Client: Which surface of the target does this nanobody cover?

The target, an alphaproteobacterial thioredoxin: MTTATSHTLVCTECGQLNRVPAGKALSQGKCGTCGVTLATKKPRDIDGAMLSKLMAKDTGMYVLDLWAPWCGPCRMMAPSYAQTAEALGDQVRFFKLNTDENQQAAGRFNIRGIPTLIAFKDGKQAGIQSGAMQKPQLMAWTGQTLGIPQG

The starting nanobody: EVQLVESGGGLVQPGGSLTLSCAASGSTISNFAFAWYRQAPGKKRELVAGIDPDGSTIYMDSVKGRFTISRDNAKNSVYLQMNSLRAEDTAVYYCAAGEYLRGLNLYIDRYWGQGTLVTVSS

The two are predicted to dock like this:
């Protein structure tokens, strides 16, 4: 299941599928079509269409933050999420989906509340966690859920 | 079940003012955050202003200094005072709410009103 020599990563700027060697630091990869760095080690906003493509085609590791602008705990967690993305961004991409702007896409997860994080690995949902977390908890949860030794 | 009903929309000239109201029923609102959203024809719904249970507020940049969100928990209502209105403020305005679960740092459930139309036209 997890012995692939490469992963397919969706470029979230242009949608192109990119093959990246397993174990390569994500920040070193560029999209073969548009040239942007595939993972900038910063959270990236995506919409429902991009999420659908990621879920259908991407085999890498990524985390999705389901949030909304009016949600205070979501806003307070955002700096910790960014710090976690910087720390783990060579292995894991970090995305954000505004649930009020993407209601149908968010609804497919049957979440009751926000913020909620969903982790994906090998084309499958690997875990889900509701409630705001600070950086130590985000690091621990991400590492445990995705099997990253540095946690 | 919480229900939200917006009122106060209408036709107003540029530079004018309106006050929108959002009346909640089915629960008291002290543990709820509220937001006003607007949607112009052919555009995505966008956040205008939000207010937390503790009274803290946020505003989109284009309305700062012109719009004020407030809440009156005793009247189970939230308001949007709109001043110095411009043609680009024309939209259907929606009230939305979520309930805060303090111990979990989590907002649950989401309720939307049916909207009230604001038209800014000379």

Consultant: It covers target Trp70, the helix beside it and neighbouring loops, largely through its third binding loop, CDR3. All structures and outcomes here are computed predictions, not measurements. Numbering is sequential along each chain, without an antibody scheme. Each step is compared with the baseline, the best design so far.

Client: What does A35Y/I108E do?

Consultant: It ranks far worse. Binder Ala35 originally touches target Trp70, and binder Ile108 lies against target Arg112 and Gly113. The variant cannot be placed reliably, so crowding or a misplaced charge is only a guess.

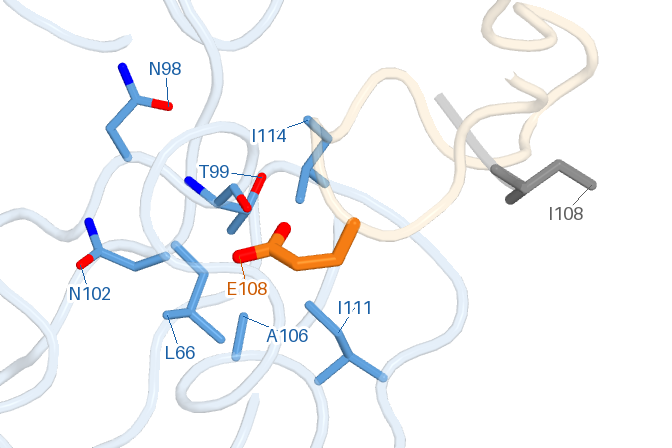
I108E overlaid on the earlier pose, with the old side chain gray, the new one orange and target residues, including Thr99, Ile111 and Ile114, blue. Throughout, dashed lines are the polar contacts of just the one model drawn; a bond that most other predictions lack is treated as absent in the text.

Client: And I58L?

Consultant: The ranking is essentially unchanged, so the baseline stays. Isoleucine rests against target Arg75, while the equally hydrophobic leucine only grazes it, Pro69 and Trp70.

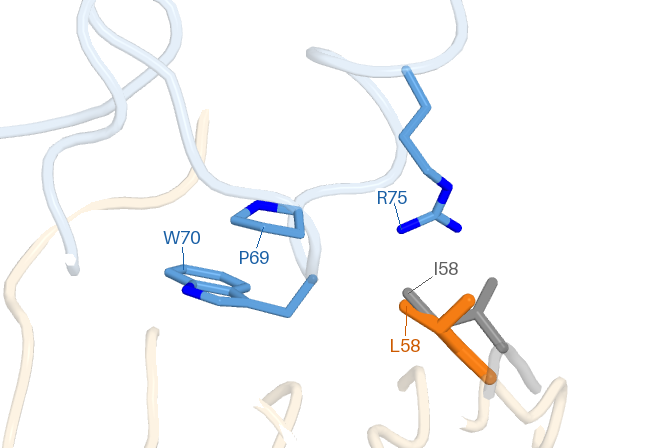
I58L beside target Pro69, Trp70 and Arg75.

Client: What about N105M/Y107R?

Consultant: This ranks far better and becomes the baseline. The pose shifts: binder position 105 leaves target Ala132 and takes over the old tyrosine's contacts with target Trp70 and Cys71, plus its backbone hydrogen bond to Ile114. Binder Arg107 meets target Ile111 and bonds to the Arg112 backbone. The loop may sit better this way, but neither mutation can be credited alone.

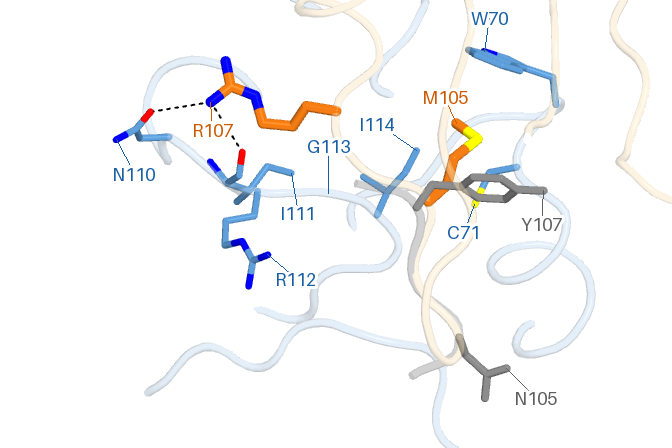
N105M/Y107R near target Trp70, Arg112 and Ile114, with the old binder overlaid on the new pose.

Client: How does L106Y fare?

Consultant: It is predicted to stabilize the complex and is carried forward. Leucine only brushes target Arg112 and Gly113. In another shift of pose, tyrosine settles against target Trp70 and Pro73 and takes the backbone bond to Ile114. Its aromatic ring plausibly suits the tryptophan and proline rings. Binder Leu104 also gains a backbone bond to target Ala132.

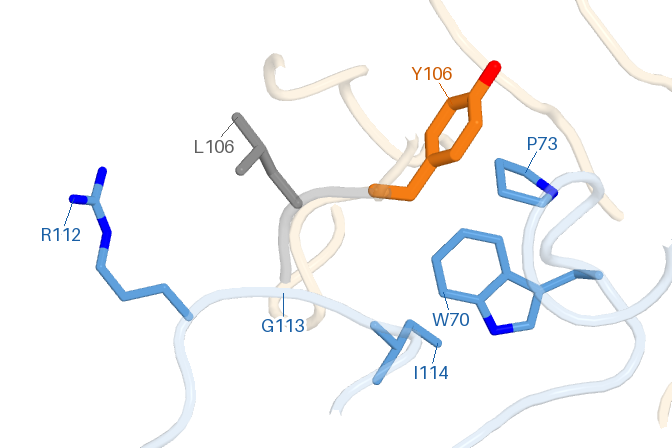
L106Y with target Trp70, Pro73 and Ile114.

Client: And I108T/R110V?

Consultant: That ranks far worse. Binder Ile108 now nestles among target Thr99, Ile111, Arg112 and Ile114; smaller, polar threonine keeps only Arg112. Valine loses binder Arg110's salt bridge to target Asp100, and the pose moves. Either loss could matter.

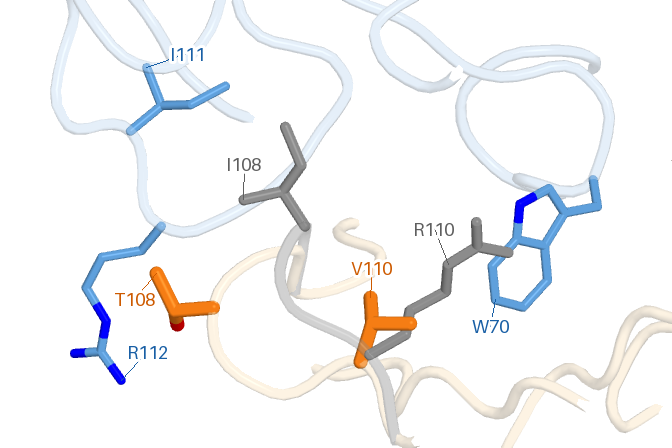
I108T/R110V near target Trp70, Ile111 and Arg112, with the old binder overlaid on the new pose.

Client: What happens with G103D/I108P?

Consultant: The pair is predicted to destabilize the complex greatly. Aspartate gains a backbone bond to target Ala132, which glycine only skims, but proline ends up against target Trp70 in a shifted pose. Proline has no amide hydrogen, which may explain the lost backbone bond to target Arg112.

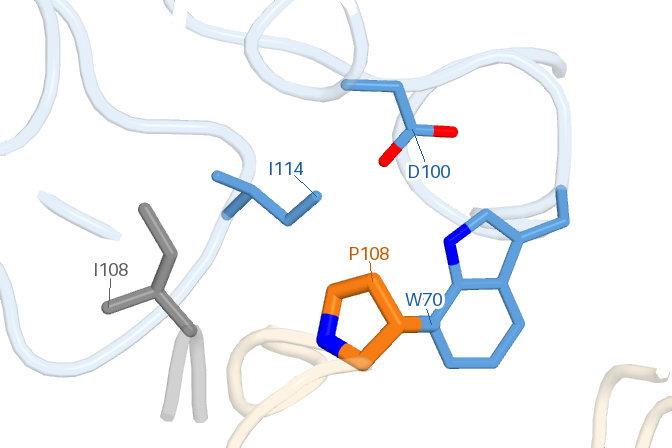
I108P near target Trp70, Asp100 and Ile114, with the old binder overlaid on the new pose.

Client: And M105D/R110M?

Consultant: It ranks far worse. Binder Met105 lies along target Gly113, Ser130 and Gly131, whereas short, charged aspartate hardly reaches that surface. Methionine at binder position 110 still touches target Trp70 but cannot form the salt bridge to Asp100.

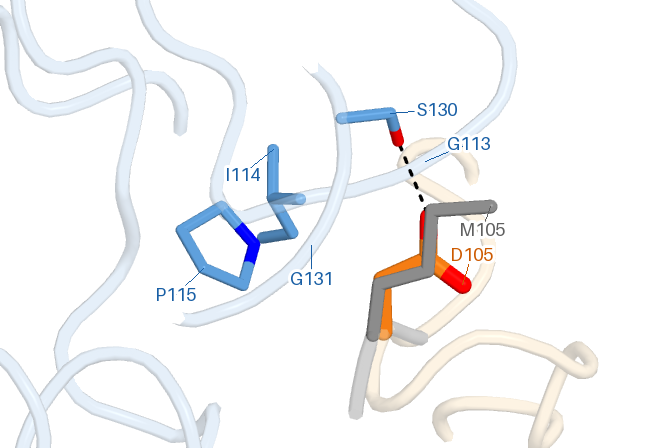
M105D beside target Gly113, Ser130 and Gly131.

Client: What does A35G/Y106M give?

Consultant: A design that ranks worse. Glycine gives up alanine's faint contact with target Trp70. Methionine keeps tyrosine's contact with target Trp70 and backbone bond to Ile114, but trades Pro73 for Cys71. Losing the ring may hurt, as may glycine's flexibility.

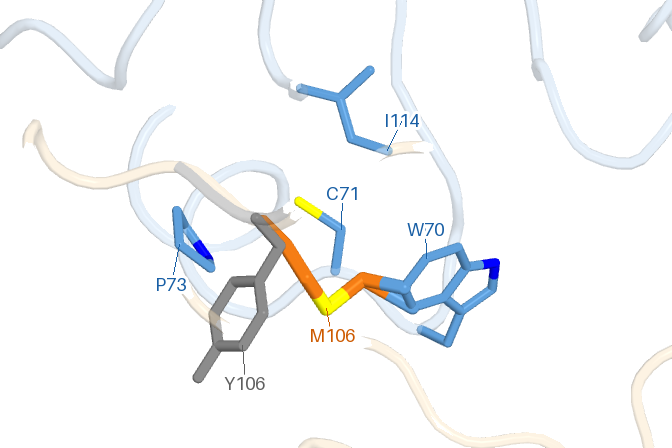
Y106M with target Trp70, Cys71, Pro73 and Ile114.

Client: How about L101Q/L104I?

Consultant: It is predicted to destabilize the complex. Glutamine loses binder Leu101's light touch on target Arg112 and Gly113. Binder Ile104 keeps the backbone bond to target Ala132 but not leucine's packing there, perhaps because it branches closer to the backbone.

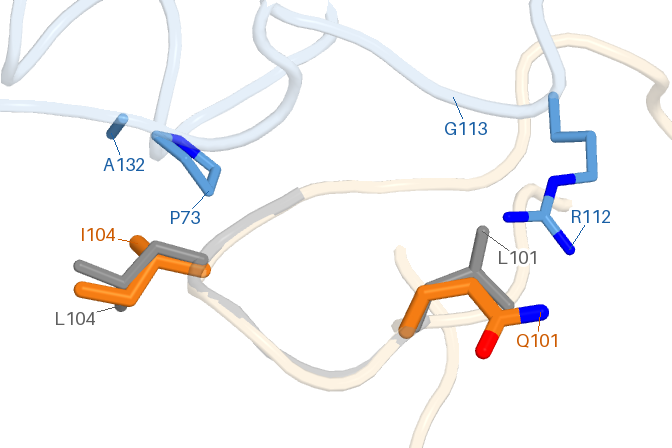
L101Q/L104I near target Pro73, Arg112 and Ala132.

Client: And D52G/I108V?

Consultant: This ranks far worse. Glycine removes the charge that pairs binder Asp52 with target Arg75, and valine shortens the side chain lying against target Ile111 and Ile114. No dependable pose emerges, so the cause remains uncertain.

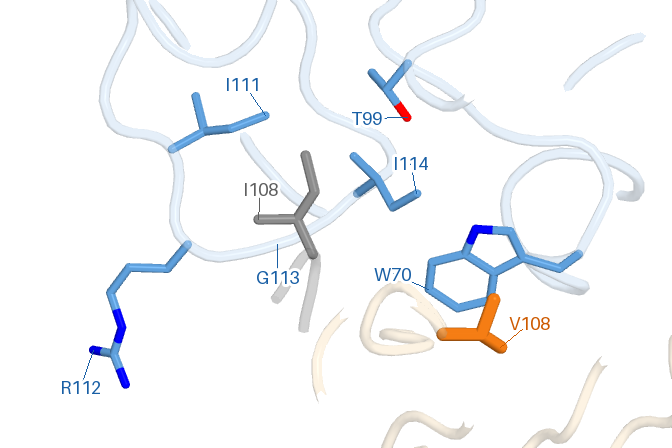
I108V overlaid on the earlier pose, near target Thr99, Ile111 and Ile114.

Client: What comes of M105Y/R110Y?

Consultant: Strong destabilization is predicted. Binder Tyr105 touches target Ile114 in place of methionine's broader footprint. Binder Tyr110 hydrogen-bonds to target Trp70, but the salt bridge to Asp100 is gone. The new contacts apparently fail to compensate.

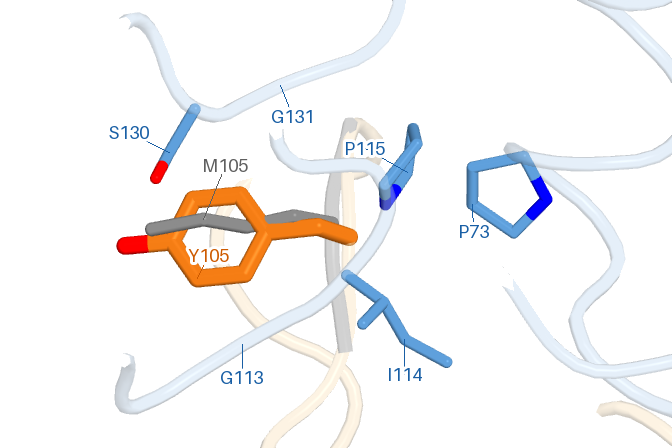
M105Y beside target Gly113, Ile114, Ser130 and Gly131.

Client: And R107V/I108Y?

Consultant: It ranks worse. Binder Arg107 is only loosely engaged in the baseline; as the pose shifts, valine meets target Trp70 and takes the backbone bond to Arg112. Binder Tyr108 hydrogen-bonds to target Arg112 but loses isoleucine's packing, possibly because its ring is too bulky.

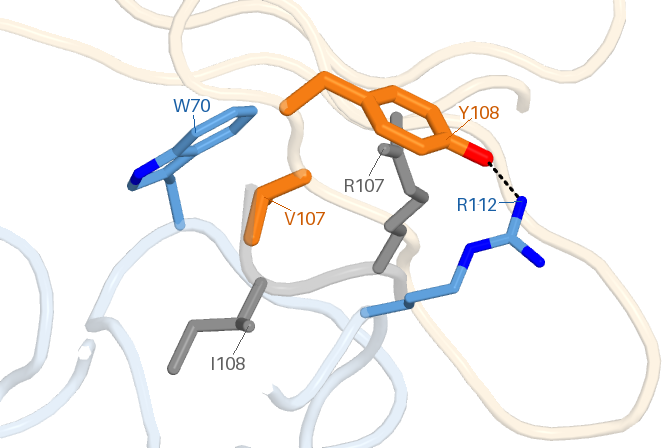
R107V/I108Y near target Trp70 and Arg112, with the old binder overlaid on the new pose.

Client: What does I58V do?

Consultant: It ranks about level and is not kept. Contact moves from target Pro69 to Arg75. Together with the leucine variant, this suggests the position tolerates similar aliphatic side chains.

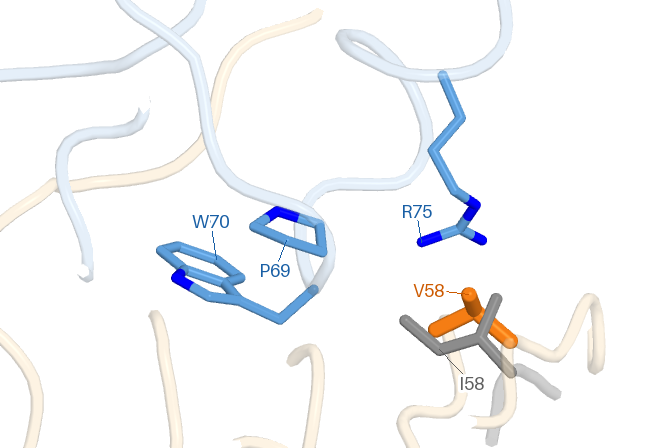
I58V beside target Pro69, Trp70 and Arg75.

Client: And I108L/R110K?

Consultant: The pair ranks worse. The pose shifts and neither new residue holds a lasting contact, so the packing around target Ile111, the backbone bond to Arg112 and the salt bridge to Asp100 disappear from these positions. Preserving hydrophobicity and charge is apparently not enough.

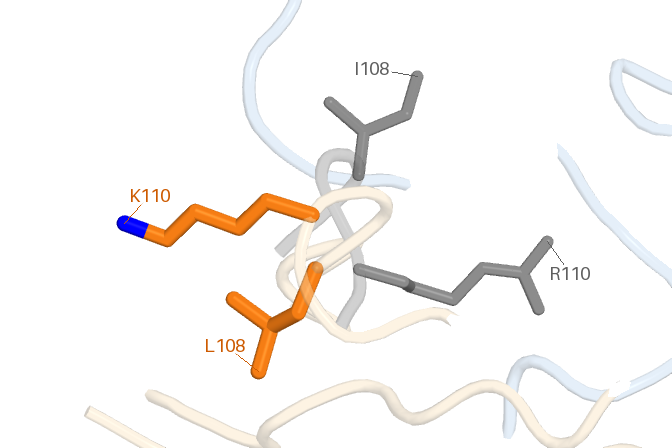
I108L/R110K, with the old binder overlaid on the new pose and no target residue near enough to draw.

Client: How does S30T/L104N do?

Consultant: It ranks better and becomes the baseline. Binder Asn104 keeps leucine's packing and backbone bond with target Ala132 and adds contact with Pro73. Binder Leu101 gains target Arg112, and binder Met105 gains target Ile114. Binder position 30 has no consistent contact before or after, so asparagine is the likelier contributor, though it is not isolated.

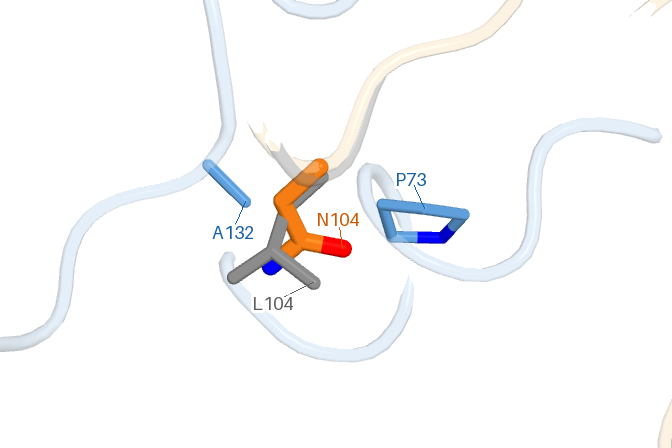
L104N with target Pro73 and Ala132.

Client: What about S56I/I108L?

Consultant: The ranking hardly moves, and the baseline stays. Binder Ile56 grazes target Arg75, where serine has no regular partner. Leucine retains the packing on target Thr99, Ile111 and Ile114 and the backbone bond to Arg112. That points toward lysine as the problem in I108L/R110K, although the baselines differ.

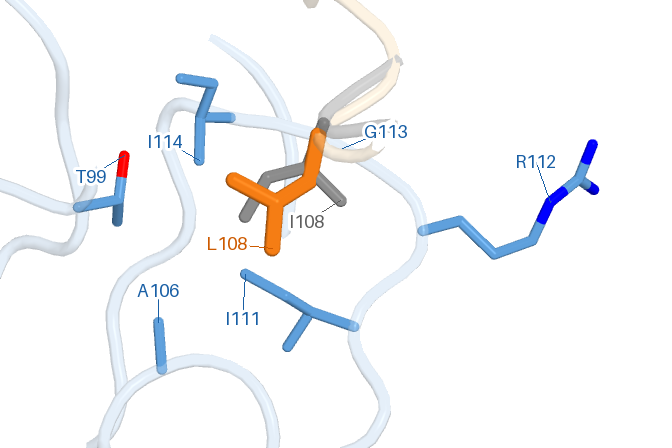
I108L among target Thr99, Ile111, Arg112 and Ile114.

Client: And A33Y?

Consultant: It ranks far worse. Both alanine and tyrosine touch target Trp70, while binder Leu101 loses target Arg112. The contacts do not explain so large a drop; the ring may simply lack room.

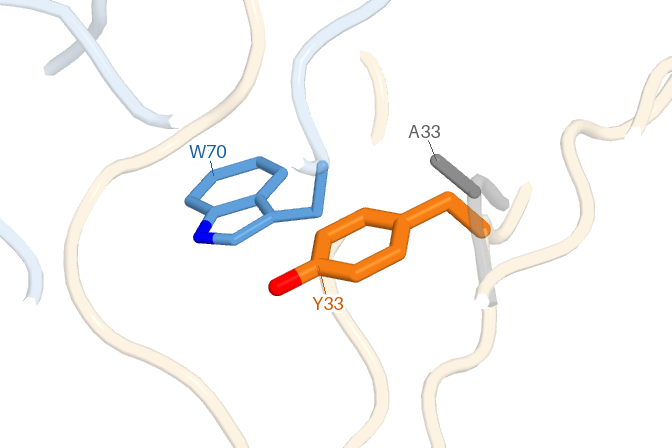
A33Y beside target Trp70.

Client: Which design is best overall?

Consultant: The one carrying S30T/L104N/N105M/L106Y/Y107R. It ranks far better than the start and has a confidently predicted interface.

Its sequence: EVQLVESGGGLVQPGGSLTLSCAASGSTITNFAFAWYRQAPGKKRELVAGIDPDGSTIYMDSVKGRFTISRDNAKNSVYLQMNSLRAEDTAVYYCAAGEYLRGNMYRIDRYWGQGTLVTVSS

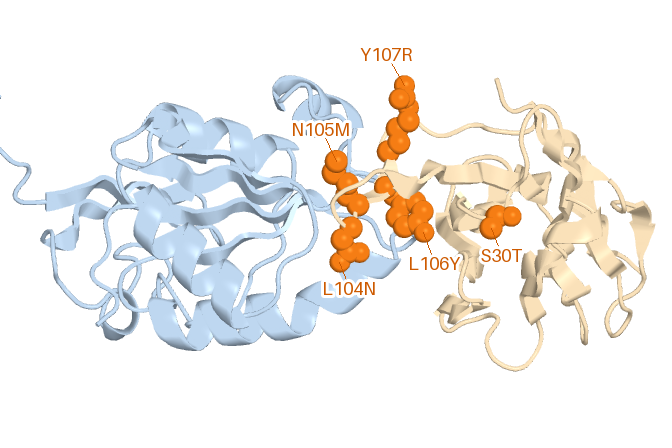
The final complex, with the target pale blue, the binder pale orange and side chains that differ from the start as orange spheres.

Client: So what does this target want from a binder?

Consultant: The predictions favor a CDR3 that pairs backbone to backbone with the target: binder Asn104, Tyr106 and Ile108 bond to target Ala132, Ile114 and Arg112, respectively. The favored side chains are a compact polar residue at 104, flexible methionine at 105, an aromatic ring at 106 against target Trp70 and Pro73, and isoleucine or leucine at 108. Around them, binder Arg110 and Tyr37 engage target Asp100, and binder Asp52 pairs with target Arg75.

The predictions argue against tyrosine in place of binder Ala33. They also disfavor replacing binder Ala35 or Arg110, or putting polar residues, proline or a large ring at 108, though those lessons come from paired mutations and are less certain.